# Substitutions in a minibinder against a MoaD/ThiS family protein

Target, a MoaD/ThiS family protein: MDVEVKLTGTLAARTGTHSARVGVARDATVADVVDALADELGPQVRAGVLEGSRLRTDTVVVRDSADGEPLTAGSRLREGDTVRFTLAN

Starting minibinder: SMRKEELLEKLKIATQKLEENPDPNNTELLDEMEEVLDEVKEEVKKSSLMQAIVKYGKKLIKKYQKDPDELEVLIGYFQLAINLLTKIIKAEN

Modelled complex:
Amino acid sequence: MDVEVKLTGTLAARTGTHSARVGVARDATVADVVDALADELGPQVRAGVLEGSRLRTDTVVVRDSADGEPLTAGSRLREGDTVRFTLAN
Amino acid sequence: SMRKEELLEKLKIATQKLEENPDPNNTELLDEMEEVLDEVKEEVKKSSLMQAIVKYGKKLIKKYQKDPDELEVLIGYFQLAINLLTKIIKAEN
Repeated sequence: MDVEVKLTGTLAARTGTHSARVGVARDATVADVVDALADELGPQVRAGVLEGSRLRTDTVVVRDSADGEPLTAGSRLREGDTVRFTLAN
Repeated sequence: SMRKEELLEKLKIATQKLEENPDPNNTELLDEMEEVLDEVKEEVKKSSLMQAIVKYGKKLIKKYQKDPDELEVLIGYFQLAINLLTKIIKAEN
């Protein structure tokens, strides 16, 4: 399945990219999307947003929708989802 | 404020209790977790991110009661609330 990813702030600056589309397995989590991004954009993506199996405390991930649903590293994604990664600081 | 620090401690304790003994039928603990989220919502009205965390966290408590596989996502949500409230308290100091 394909997931659209929006990067903002320092992540966008480090990667030179404001958006990417990644292919992940069905029932993939936010952490799986981070791994797929790291495969495309480099390992600094993973180091920038994850610490072990959890998001870094300065990282905010939301489902990019009217509600802006906050997501955790273990949150499941669906086909056509857009996720936005932000560093809170 | 002292109230935000009290709520932070309640979040930490409730999260730890669930991690140590994960039981979707522990209605007393899950009701307390929902109540703490409601108190946080009232105490931190200005943070739209916290309002969303509370809204979706309450839905996730309900989902966990029906699907125990949601445990890790629920724990992660309470950790989000803990992290954000910690940051809010720090910014006030």

All structures and binding effects described here were computed, and none was measured.

## V44A and A52L

Together, V44A in a binder loop and A52L in helix 3 made predicted binding far stronger. The starting design could not be placed reliably on the target, whereas the new one adopted a defined pose, with Leu52 lying against Asp67 and Pro70 of a target loop. Ala44 made no lasting contact. The longer leucine plausibly supplied a nonpolar surface for the proline ring, although this step did not separate the two effects. Both substitutions were carried forward as the running best.

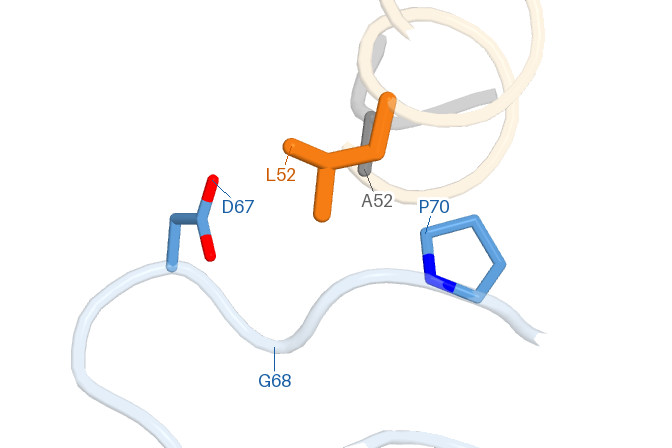
A52L beside target Asp67, Gly68 and Pro70, with the old side chain in gray, the new one in orange and target residues in blue. Each close-up shows one of several predicted models, with close polar atoms joined by dashes; some don't hold up in repeat predictions, and the text doesn't count them.

## N25K

Predicted binding was essentially unchanged by N25K. Neither asparagine nor lysine at this binder loop position engaged the target steadily, so the added positive charge apparently had no partner. The running best kept Asn25.

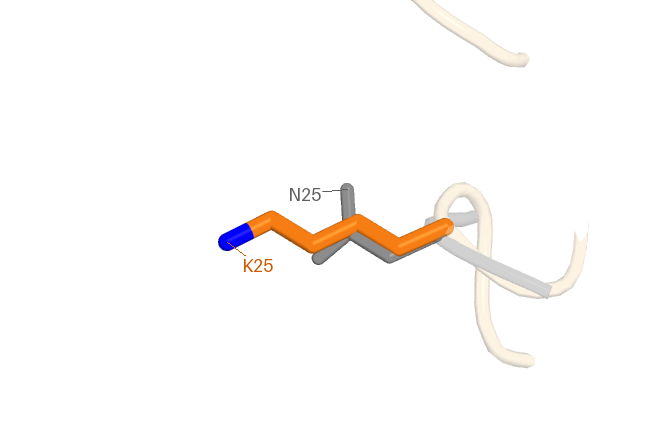
N25K, with no target residue near enough to be drawn.

## E19G and E70Y

The pairing of E19G in helix 1 with E70Y in a loop was computed to be unfavorable. Binder Glu19 had formed a salt bridge with target Arg54, and binder Glu70 another with target Arg76. Gly19 held no contact, Tyr70 only grazed Arg76, and binder Leu49 also lost its packing against target Val60.

Removing both charge pairs is a likely explanation, and glycine may also have loosened the helix, but neither substitution can be blamed individually. Both were discarded.

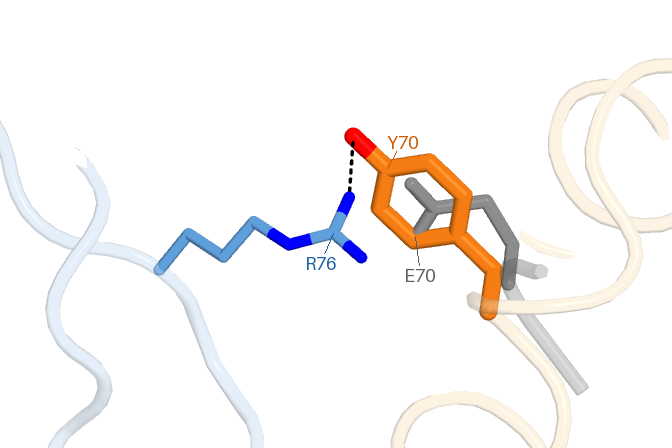
E70Y beside target Arg76.

## K87S

With K87S in helix 4, the binder was predicted to bind more weakly. Lys87 had hydrogen-bonded to the backbone of target Thr57 and Ala88, while Ser87 had no persistent contact. Serine can also donate a hydrogen bond, but it was probably too short to span the gap. Lys87 was retained.

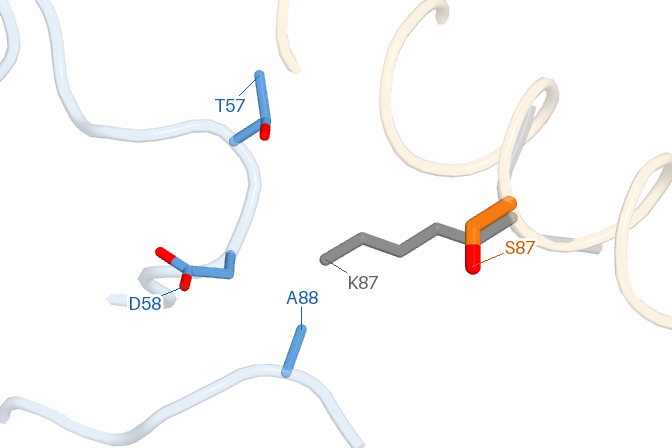
K87S with target Thr57, Asp58 and Ala88.

## Y77T

The predicted effect of Y77T, also in helix 4, was strongly negative. Binder Tyr77 had rested against target Pro70 and Thr72 and formed a hydrogen bond to the Pro70 backbone. With threonine, the complex no longer had a reliable pose. Threonine keeps a hydroxyl but lacks the ring, which presumably provided both the packing surface and the reach to the backbone. The substitution was dropped.

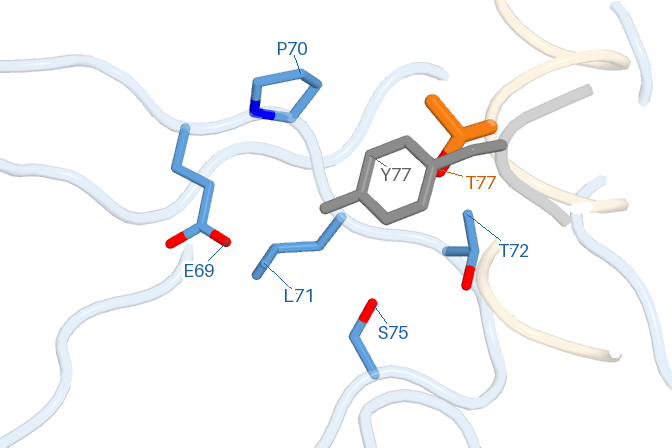
Y77T with target Glu69, Pro70, Leu71, Thr72 and Ser75.

## L80V

Predicted binding became much weaker with L80V. Binder Leu80, one turn along helix 4 from Tyr77, had only brushed target Pro70, Leu71 and Thr72, yet the valine variant could not be positioned with confidence. Such light contacts do not readily explain so large a loss. A shorter, β-branched side chain may have fitted the site or the helix less well. Leu80 stayed.

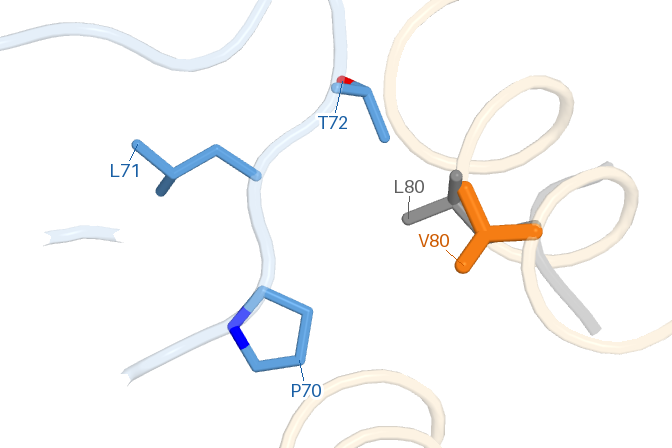
L80V near target Pro70, Leu71 and Thr72.

## K46G

The loop substitution K46G was computed to be favorable. Neither Lys46 nor Gly46 of the binder held a contact with the target, so contacts do not explain the gain. Glycine permits backbone angles that other residues disfavor and may have eased the loop leading into helix 3. K46G joined V44A and A52L in the running best.

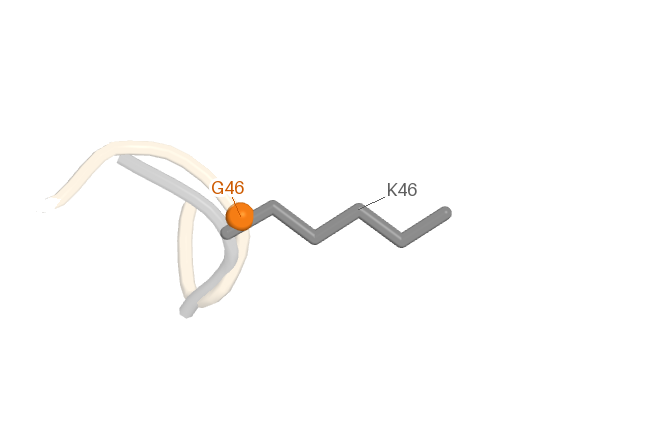
K46G, with no target residue within drawing range.

## S47D

At the neighboring loop position, S47D weakened predicted binding. Binder residue 47 had no steady target contact before or after, although binder Leu80 gained packing against target Thr72. The contacts leave the loss unexplained, and the running best kept Ser47.

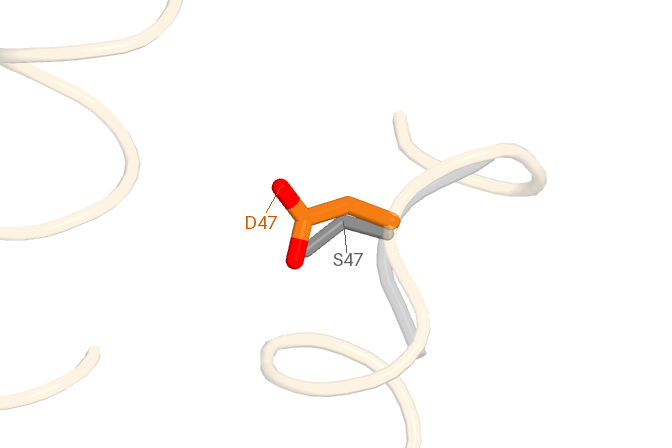
S47D, with no target residue close enough to show.

## L80T

L80T in helix 4 had a large negative predicted effect. In the running best, Leu80 lightly touched target Leu55, Pro70, Leu71 and Thr72, and threonine kept only the slight contact with Thr72. A polar side chain may suit this largely nonpolar patch poorly, but polarity alone would not explain the earlier loss with valine. Both replacements are shorter than leucine and β-branched, which suggests that reach or helix compatibility mattered. The substitution was not kept.

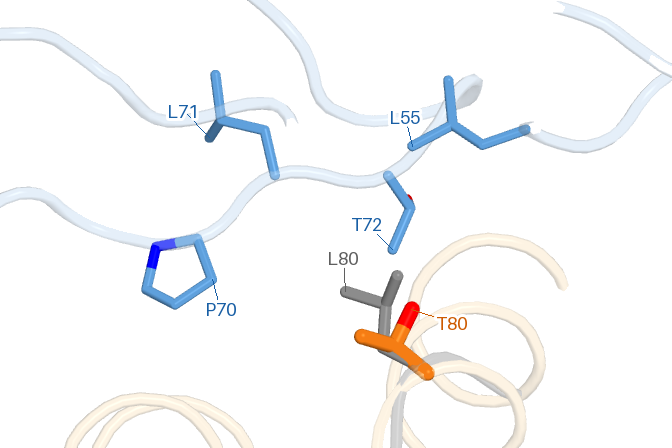
L80T with target Leu55, Pro70, Leu71 and Thr72.

## K87Q

The K87Q variant was predicted to bind far more weakly than the running best. Binder Gln87 preserved the hydrogen bond to the backbone of target Thr57 but lost the one to Ala88, and new packing of binder Leu80 against target Thr72 did not compensate. Taken with K87S, this suggests that a neutral hydrogen-bond donor was insufficient and that the length or charge of lysine mattered. Lys87 again remained.

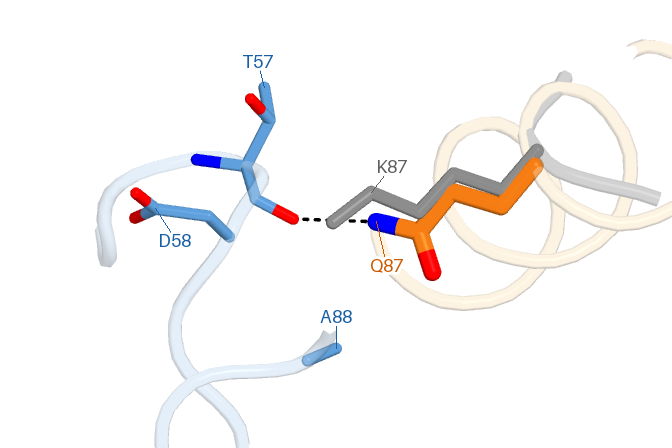
K87Q beside target Thr57, Asp58 and Ala88.

## L52R

In helix 3, L52R was computed to be highly unfavorable. Binder Leu52 had packed against target Asp67 and Pro70. Arginine lay against Gly68 and Pro70 and formed hydrogen bonds to the backbone of Asp67 and Gly68. Elsewhere, binder Leu80 gained packing with target Thr72, while binder Lys87 lost its hydrogen bond to target Thr57.

The added hydrogen bonds therefore did not yield stronger predicted binding. Partly burying a charged group may have been costly, or the longer side chain may have shifted the binder. Leu52 was retained.

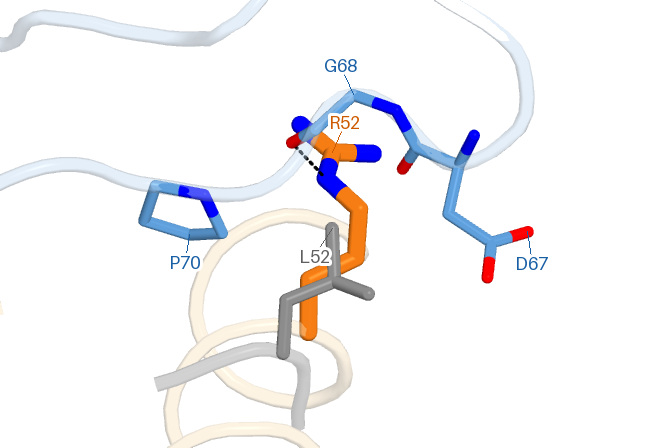
L52R with target Asp67, Gly68 and Pro70.

## L52V

L52V made predicted binding far weaker. Where binder Leu52 had met target Asp67 and Pro70, valine left the complex without a dependable pose, as in the starting design with alanine. Hydrophobicity alone seemed insufficient. The variants at this position pointed to a need for an uncharged side chain with the reach of leucine, and the running best was unchanged.

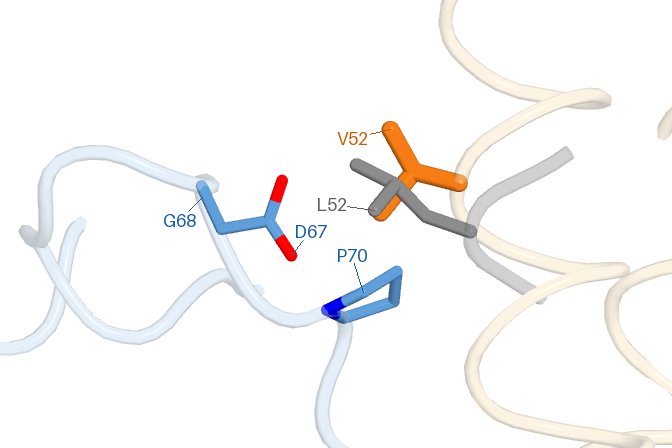
L52V beside target Asp67, Gly68 and Pro70.

## Y56W

A strongly negative effect was predicted for Y56W in helix 3. Binder Tyr56 had hydrogen-bonded to target Asp67 and packed against Asp67, Glu69 and Pro70. No reliable placement emerged with tryptophan. Although also aromatic, it is bulkier and lacks the phenolic hydroxyl, so it probably could not reproduce the fit and the hydrogen bond together. Tyr56 was kept.

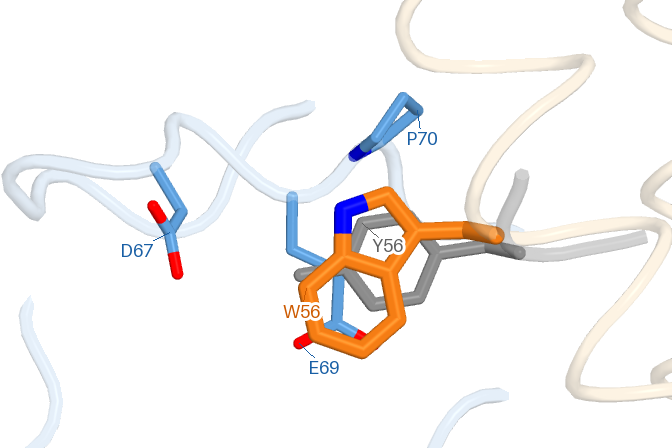
Y56W with target Asp67, Glu69 and Pro70.

## L60A

With L60A, the binder was predicted to bind more tightly. This helix 3 position had no sustained target contact as either leucine or alanine, so any benefit was presumably indirect. A smaller residue one turn from binder Tyr56 might have let the helices settle differently, but the contacts do not establish this. L60A was added to the running best.

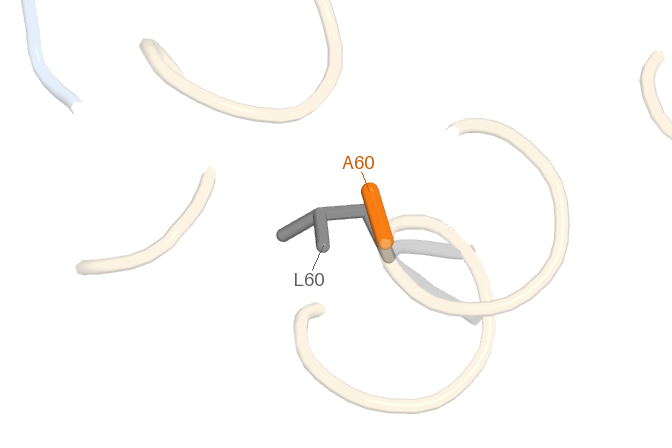
L60A, with no target residue near enough to appear.

## N25K with Gly46 and Ala60 present

Repeated on the updated running best, N25K was again neutral for predicted binding. Neither side chain at this binder loop position contacted the target consistently, and the substitution was not carried forward.

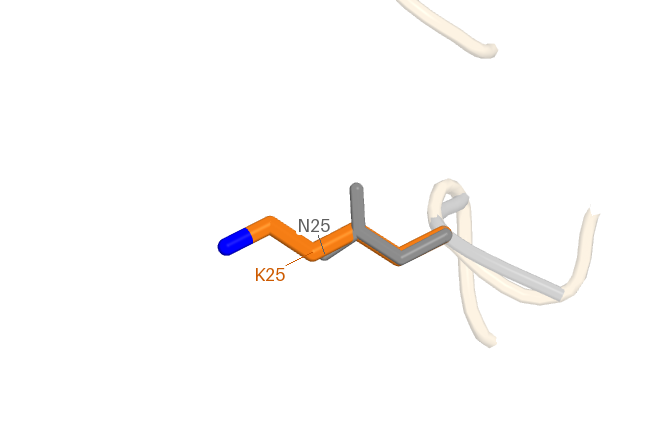
N25K in the later design, with no target residue close enough to be drawn.

## S47D with Ala60 present

In this step, S47D left predicted binding about the same. Binder Ser47 and Asp47 again lacked steady target contacts. The same substitution had been computed to be unfavorable before L60A, so its effect may depend on the surrounding sequence or reflect variation between predictions. It helped in neither case, and Ser47 remained.

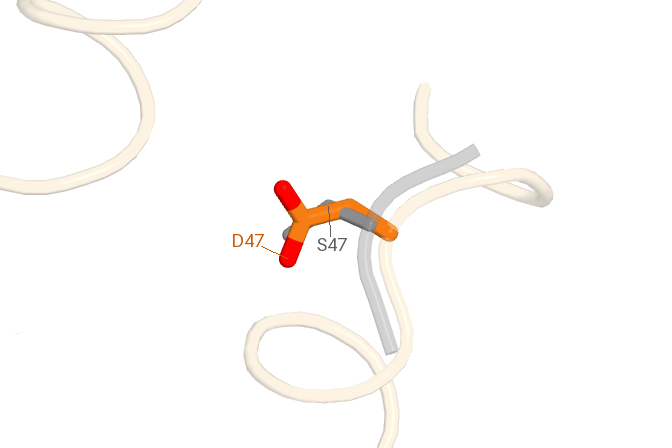
S47D in the later design, with no target residue within drawing range.

## The design with V44A, K46G, A52L and L60A

The overall best design carried these four substitutions. It had a confidently modelled interface and far stronger predicted binding than the start.

Final sequence: SMRKEELLEKLKIATQKLEENPDPNNTELLDEMEEVLDEVKEEAKGSSLMQLIVKYGKKAIKKYQKDPDELEVLIGYFQLAINLLTKIIKAEN

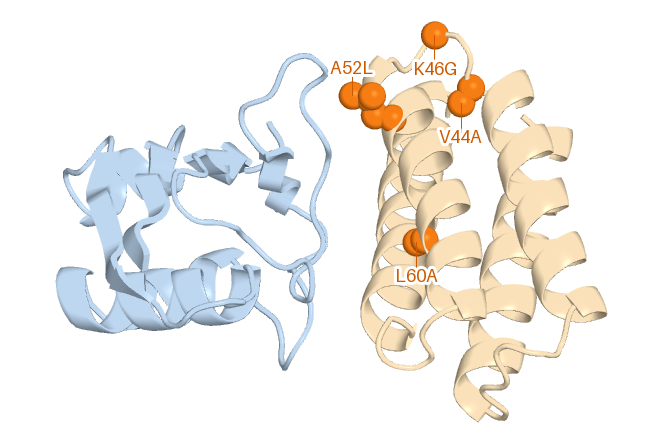
The whole final complex, with the target in pale blue, the binder in pale orange and side chains that differ from the start as orange spheres.

## What the predictions favored

The modelled interface centered on the target loop from Asp67 to Gly74, especially Pro70. Binder Leu52, Ile53 and Tyr56 from helix 3 and Tyr77 from helix 4 all packed against that proline. The predictions favored leucine at position 52 and tyrosines at 56 and 77, where ring packing was combined with hydrogen bonds to target Asp67 and the Pro70 backbone, respectively. They also favored leucine at 80, despite its light contacts, and a long, positively charged lysine at 87, which bonded to the backbone of target Thr57 in the final model.

Around this center, binder Glu19 and Glu72 formed salt bridges with target Arg54, as did binder Lys55 with target Asp67. Binder Leu49, Val73 and Asn83 lay against target Val60, Gly74 and Thr57, respectively. None of these binder positions was tested alone. Away from the contacts, small residues were favored at two binder positions, glycine at 46 and alanine at 60.

The predictions argued against short β-branched residues at binder positions 52, 77 and 80, arginine at 52, tryptophan at 56, shorter neutral residues at 87, and the joint replacement of Glu19 and Glu70.